A histidine on a helix of the target, nitrogen regulatory protein P-II 1/P-II 2 from Streptacidiphilus, sits at the centre of this site, where all three CDR loops of a 123-residue nanobody meet. Every structure and outcome described here comes from computation, and none has been measured.

Target sequence: MKLITAVLPASGFERVHEALRTLGIPGVTVTTVFARGVGPAHDEVYRGTRRRVELQPAVRLDLVTPDADAPDIVHVIAVAGVRGSIWVTPVERVVRIRTREWGETAL

Starting nanobody: QVQLVESGGGLVQAGGSLRLSCAASESLSSIKYIGWFRQAPGPEREFVATIRWSSGRTYYRNSVKGRFTISRDNAKNTVYLQMNNMKPEDTAVYYCAAREEDYLDGEDIFDYWGQGTQVTVSS

Modelled complex:
Amino acid sequence: MKLITAVLPASGFERVHEALRTLGIPGVTVTTVFARGVGPAHDEVYRGTRRRVELQPAVRLDLVTPDADAPDIVHVIAVAGVRGSIWVTPVERVVRIRTREWGETAL
Amino acid sequence: QVQLVESGGGLVQAGGSLRLSCAASESLSSIKYIGWFRQAPGPEREFVATIRWSSGRTYYRNSVKGRFTISRDNAKNTVYLQMNNMKPEDTAVYYCAAREEDYLDGEDIFDYWGQGTQVTVSS
């Protein structure tokens, strides 16, 4: 099993979400975050002092998928999103609380 | 090093059809994904369609789904884009692109790019 995580600017999220729905991905967790490197840094003046603002609002998505599907899902997120970061983490075990299924059947 | 050459671009009237070809200089057996991007006047290239070379599984931009079909010819190391029911908004330079890896670090999601072919859809 793999955990696929992406951090995208808000402008790319809707395209990615629709692309994943079209693939039939059943579960996606979405979190609002601040991230460096998802948009241009800028300066602002605060109490008469110039400071660099590098954290930008972004959207994080997480999904768990079988190993065989992970490259295709990463591909879809990359081409739909255009900007952002994607990383893949191995998942040792997955359990569905309602059915108590394990592994790929828990998805 | 893979070189990609596009052909088949040109002028078409709205509702018409074109077929693009992308011929590779060598075998695509090491390529994971290959397909098409396009650029209208503006800052960024736009995903159109890709195919996973090994499986033949296809992926489309929603706005072209049902109108465009990507296909491959393994023996000719060639990828095709059949574009039907074309619209003025399909006007762009179309690029063939290929990626050798399942995962890629960096800003570019594709390793190899063709020179591009102009497609113009008149109303």
């Amino acid at each position: 099993m793999k955990l696929i995580t992406a951090v995208l600017p808000a402008s790319g999220f809707e395209r990615v979400h629709e692309a994943l729905r079209t693939l039939g991905i059943p579960g996606v967790t979405v979190t609002t975050v601040f991230a460096r490197g998802v948009g241009p840094a800028h300066d602002e003046v605060y109490r008469g002092t110039r400071r660099r603002v590098e954290l930008q609002p972004a959207v994080r998505l997480d999904l768990v998928t079988p190993d065989a599907d992970a490259p295709d899902i990463v591909h879809v997120i990359a081409v739909a999103g255009v900007r952002g970061s994607i990383w893949v983490t191995p998942v040792e075990r997955v359990v569905r609380i309602r059915t108590r299924e394990w592994g790929e059947t828990a998805l | 090093q893979v070189q990609l050459v596009e052909s088949g671009g040109g002028l078409v009237q709205a509702g018409g059809s074109l077929r693009l070809s992308c011929a590779a200089s060598e075998s695509l057996s090491s390529i994971k994904y290959i397909g098409w991007f396009r650029q209208a006047p503006g800052p960024e290239r736009e995903f159109v369609a890709t195919i996973r070379w090994s499986s033949g599984r296809t992926y489309y931009r929603n706005s072209v789904k049902g109108r465009f079909t990507i296909s491959r010819d393994n023996a000719k190391n060639t990828v095709y884009l059949q574009m039907n029911n074309m619209k003025p908004e399909d006007t762009a330079v179309y690029y063939c692109a290929a990626r050798e890896e399942d995962y890629l670090d960096g800003e570019d999601i594709f390793d190899y790019w063709g020179q591009g072919t102009q497609v113009t859809v008149s109303s």

Numbering runs sequentially along each chain and follows no antibody scheme. The histidine is target H75, flanked on its helix by P71, D72, V76 and V79. All changes are in the binder, and each step is made on and compared with the working design, the best so far.

## Step 1

Problem: What's the binding verdict on Y33I+Y59I+R99G?

Solution: Unfavorable, with much weaker binding predicted. Binder Y33 in CDR1 hydrogen-bonds to target D72 and the P71 backbone, Y59 in CDR2 lies against target D72, H75 and V76, and R99 in CDR3 hydrogen-bonds to target H75. None of the new side chains can hydrogen-bond, which may be why no reliable complex emerges. The starting design stays.

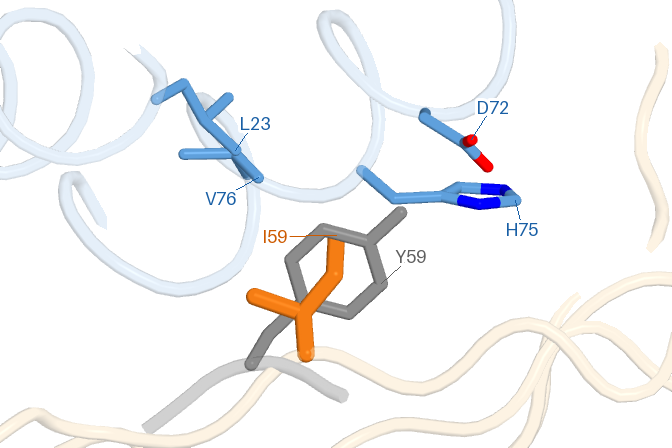
Y59I is shown with the old side chain gray, the new one orange, and target L23, D72, H75 and V76 blue. Throughout, dashed lines are the polar contacts of just the one model drawn; the text counts only contacts that most of the models share.

## Step 2

Problem: Does the Y33G+Y59D+F110M variant still hold onto the target as well as before?

Solution: No, it is predicted to hold far less well, and its placement is uncertain. Three aromatic rings that rest against target H75 disappear together. The new aspartate may also repel target D72.

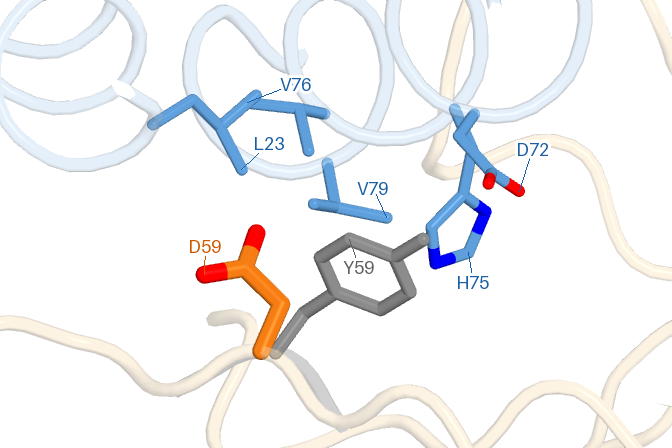
Y59D is overlaid on the earlier pose, near target D72, H75 and V76.

## Step 3

Problem: Is binding worse or better with S55R+R99E+D111N?

Solution: Much worse, as modelled, with no dependable binding position. Binder S55 and D111 have no lasting target contact, so suspicion falls on R99E, which reverses the charge of a hydrogen-bond partner of target H75. Indirect effects from the other two remain possible.

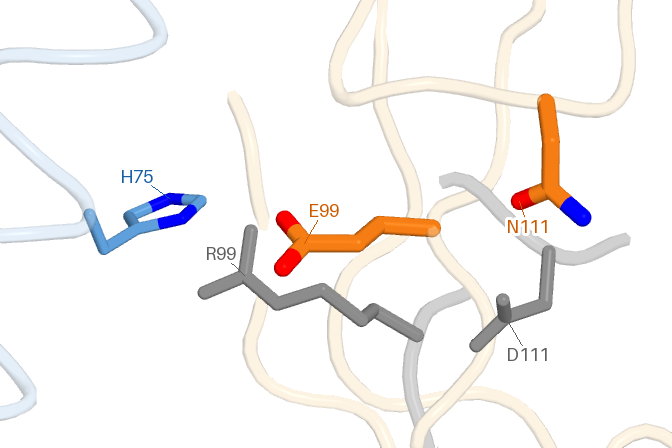
R99E and D111N are shown with target H75.

## Step 4

Problem: Give a verdict on Y33K+R52F+Y59S: tighter, looser, or the same binding?

Solution: Far looser, by prediction. Binder R52 in CDR2 forms a salt bridge with target D72, and both tyrosines hydrogen-bond to that same aspartate. Replacing three of its partners at once plausibly explains why the variant cannot be placed with confidence.

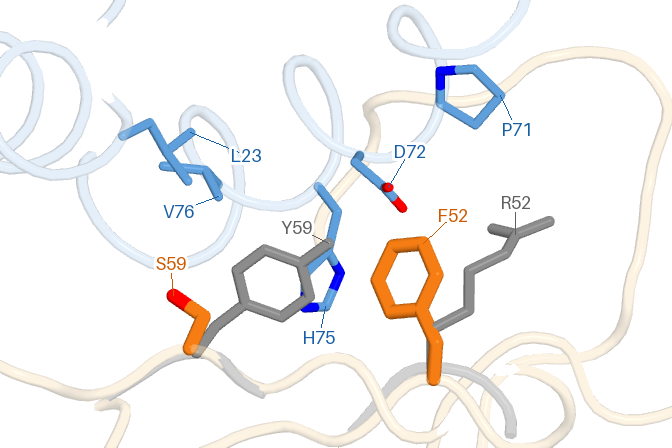
Y59S and R52F are superimposed on the earlier pose, beside target P71, D72, H75 and V76.

## Step 5

Problem: What's the verdict on Y33F+R57M+D105Q?

Solution: Favorable, with stronger binding predicted, and this becomes the working design. Binder F33 gives up the tyrosine's hydrogen bonds, but its ring sits against target D72 and H75. M57 only grazes target D72, where arginine makes a salt bridge, and position 105 has no steady contact either way. The contacts do not explain the gain, though they suggest that these polar bonds are dispensable.

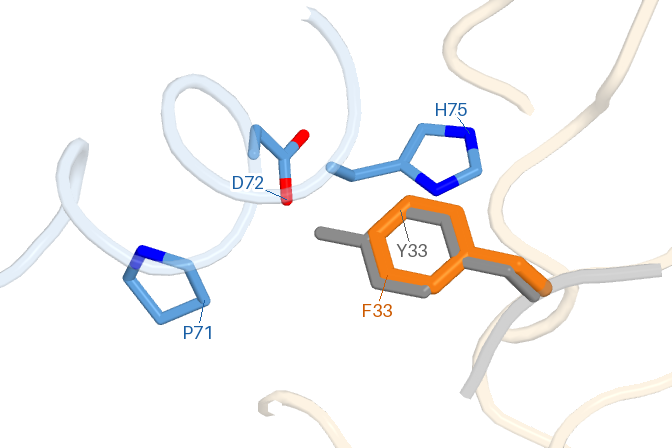
Y33F is shown beside target P71, D72 and H75.

## Step 6

Problem: Does R99Q+E107D+I109P hold on as well as the working design?

Solution: Yes, and it is expected to hold even better, so all three changes carry forward. Binder Q99 keeps the hydrogen bond to target H75, which suggests that no positive charge is needed there. P109 drops the isoleucine's faint contacts with target A78, V79 and V82, while position 107 stays off the interface. Proline may stiffen CDR3, but no change is isolated.

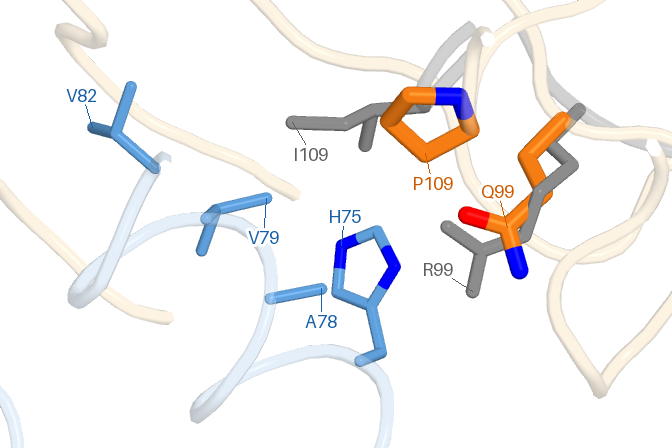
I109P and R99Q appear with target H75, A78, V79 and V82.

## Step 7

Problem: Is binding worse or better with R52W+M57R+L104I?

Solution: Far worse in the prediction, which yields no trustworthy pose. In the working design, R52 and M57 touch target D72, and L104 touches target A78. Tryptophan is bulky and cannot replace the R52 salt bridge, and returning arginine to position 57 apparently does not compensate.

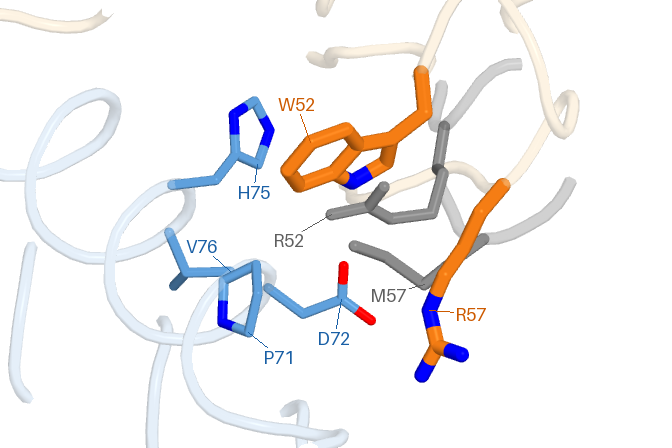
R52W and M57R are drawn with target P71, D72, H75 and V76.

## Step 8

Problem: Does F33S+Y59F+L104F bind tighter, looser, or the same?

Solution: Much looser, as computed. Binder F59 keeps the contacts that Y59 now makes with target A19, V76 and V79, and F104 still meets target A78. S33, however, only brushes target H75, so the missing ring is a likely cause. Elsewhere, binder F110 leaves H75 and binder E44 loses its salt bridge to target R83, losses that new CDR2 contacts do not seem to offset.

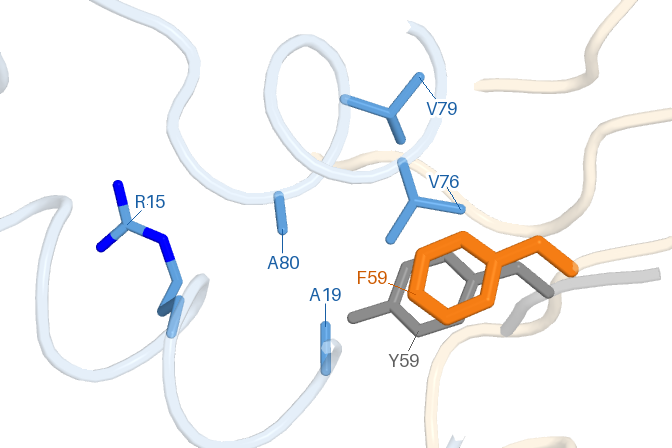
Y59F is shown among target R15, A19, V76, V79 and A80.

## Step 9

Problem: What's the binding verdict on F33Y+Y59V+D107N?

Solution: Unfavorable, with far weaker binding expected. Binder Y33 regains its hydrogen bonds, but V59 reaches only target V76, and Q99 loses its bond to target H75. Position 107 remains out of contact. The smaller side chain at 59 may cost more than the restored bonds return.

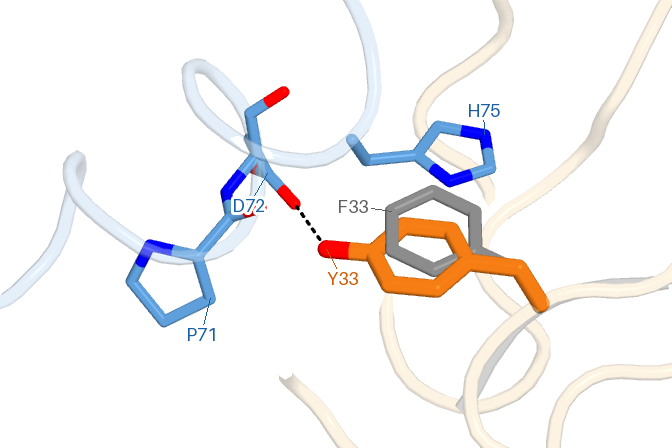
F33Y appears next to target P71, D72 and H75.

## Step 10

Problem: Does R52K+Y59D+Y103F grip the target as well as before?

Solution: No, the modelled grip is much weaker and the pose unresolved. Lysine keeps the charge of binder R52 but may not reproduce its salt bridge to target D72. Aspartate at 59 puts a charge where tyrosine covers nonpolar surface. Binder Y103, lying on target P71, V74 and V88, loses its hydroxyl. Any of these could contribute.

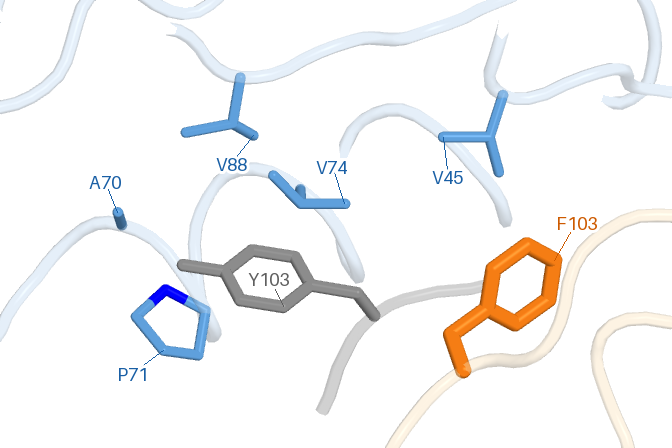
Y103F is laid onto the earlier pose, near target P71, V74 and V88.

## Step 11

Problem: Is binding worse or better with T50S+L104P+F110L?

Solution: Better, by prediction, making this the working design. Binder S50 in CDR2 keeps the threonine's hydrogen bond to target H75 without its packing. P104 lets go of target A78, and L110 leaves target H75 and only skims V79.

The nanobody also shifts. Its framework residue F37 meets target V79, while its Y59 trades target A19 for L23 and hydrogen-bonds to D72. Binder E44 loses its bridge to target R83, and M57 its contact with target D72. The smaller side chains may allow a better overall seating.

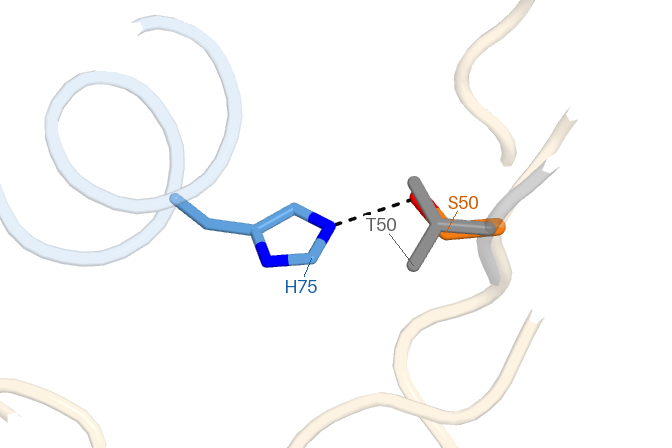
T50S is shown with target H75.

## Step 12

Problem: Give a verdict on F33K+S50T+Y103F: tighter, looser, or the same?

Solution: Far looser in the model, with no convincing placement. Threonine at 50 is tolerated in earlier designs. Likelier causes are lysine replacing the ring against target D72 and H75, or the loss of the binder's Y103 hydroxyl.

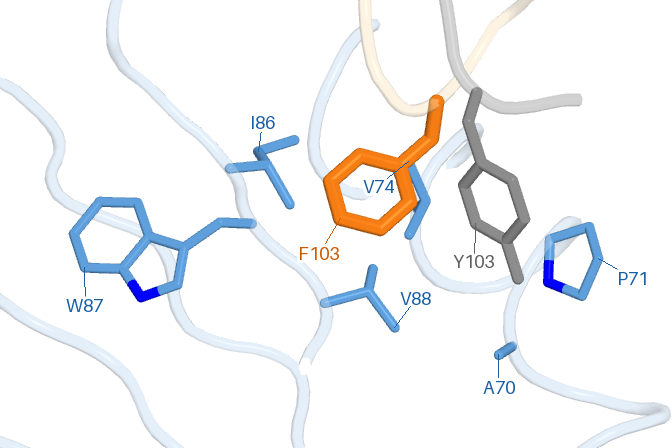
Y103F is overlaid on the earlier pose, with target A70, P71, V74 and V88.

## Step 13

Problem: What's the verdict on F33Y+S50Y+Y59F?

Solution: Unfavorable, with much weaker computed binding and no settled pose. A tyrosine at 50 probably crowds target H75, where serine fits and hydrogen-bonds. Binder F59 also lacks the hydroxyl for bonding to target D72, and adding one at 33 does not rescue the variant.

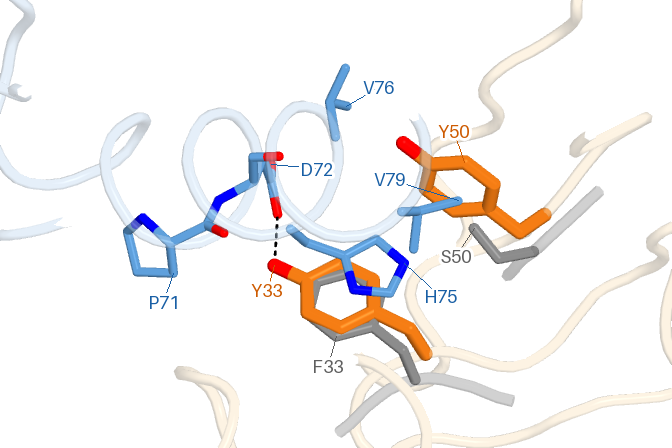
F33Y and S50Y are drawn beside target P71, D72, H75, V76 and V79.

## Step 14

Problem: Does Y59D+D102E+L110F hold on as well as the working design?

Solution: No, it is predicted to hold far less well. Binder E102 still touches target P71, and F110 recovers its packing against target H75 and V79. D59, however, keeps only target V76, giving up L23 and D72, and may repel the latter. The binder's framework also loses contacts, F37 with target V79 and N62 with target E18.

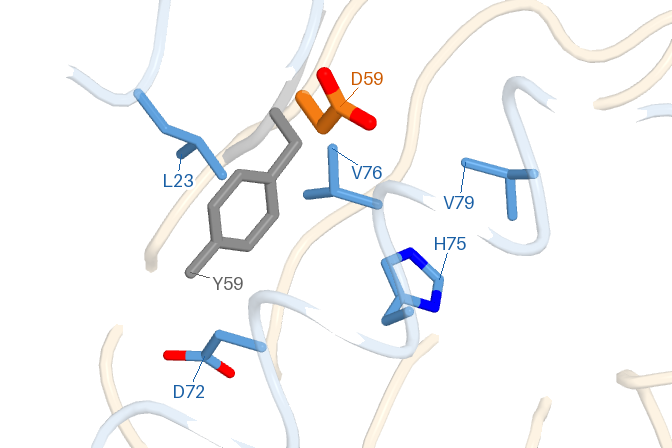
Y59D is shown among target L23, D72, H75, V76 and V79.

## Step 15

Problem: Is binding worse or better with F33N+D102Q+Y103M?

Solution: Much worse, as predicted, and the arrangement of the complex is unclear. Binder D102 and Y103 together cover target P71, while F33 covers target D72 and H75. A small amide and a flexible methionine probably cannot stand in for two flat rings.

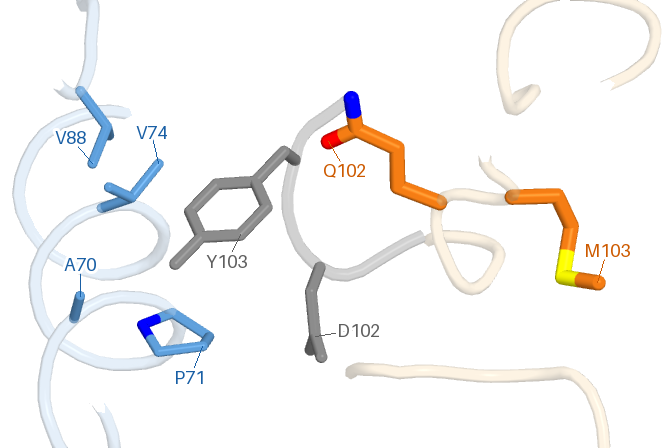
Y103M and D102Q are superimposed on the earlier pose, by target A70, P71, V74 and V88.

## Step 16

Problem: Is binding tighter, looser, or the same with F33Y+Y59S+D102N?

Solution: Far looser, by computation, with no reliable pose. Tyrosine at 33 is compatible with the starting interface, and asparagine resembles the aspartate beside target P71 in size. The likeliest cause is serine at 59, too short to span target L23, D72 and V76.

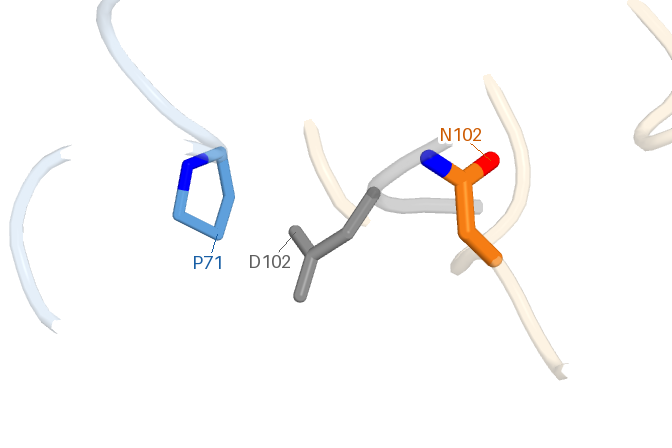
D102N is laid onto the earlier pose, next to target P71.

## Step 17

Problem: What's the binding verdict on F33L+Y59M+D102L?

Solution: Unfavorable, with much weaker binding predicted and no credible placement. Aliphatic side chains replace both rings around target D72 and the aspartate at target P71. Hydrophobicity alone seems insufficient, perhaps because ring shape and the binder's Y59 hydrogen bond matter too.

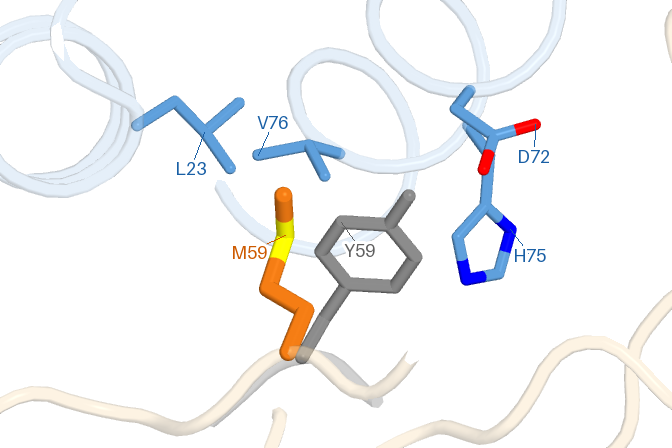
Y59M is overlaid on the earlier pose, with target L23, D72, H75 and V76.

## What the target wants

The best design is that of step 11, predicted to bind far better than the start. It carries Y33F+T50S+R57M+R99Q+L104P+D105Q+E107D+I109P+F110L.

Final nanobody: QVQLVESGGGLVQAGGSLRLSCAASESLSSIKFIGWFRQAPGPEREFVASIRWSSGMTYYRNSVKGRFTISRDNAKNTVYLQMNNMKPEDTAVYYCAAQEEDYPQGDDPLDYWGQGTQVTVSS

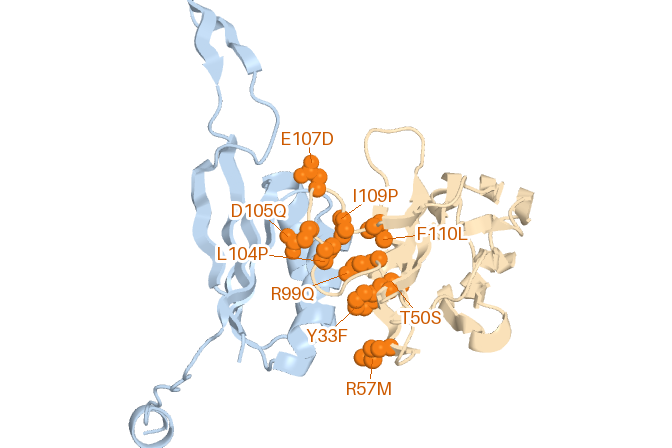
The final complex is shown with the target pale blue, the binder pale orange, and side chains that differ from the start as orange spheres.

Because changes always come in threes, each position's role is an inference. Around target H75, the predictions favor an aromatic ring at binder position 33, a small hydrogen-bonding residue at 50, and a polar partner such as glutamine at 99. For target D72, they favor the salt bridge from binder R52 and the hydrogen bond from Y59, whose ring also covers target L23 and V76. Every variant that replaces either residue fares far worse.

At one end of the site, the predictions favor keeping binder D102 and Y103 over target P71, with the tyrosine extending to V74 and V88. At the other, binder F37 and F47 meet target V79, and P109 rests on target A78 in the final model. Framework residues E44, N62 and K65 add contacts with target R15, E18 and T22.

Binder positions 57, 104, 105, 107, 109 and 110 appear more forgiving. The predictions argue against removing the rings at 33, 59 or 103, placing an acid at 59 or 99, and putting a bulky aromatic at 50 or 52.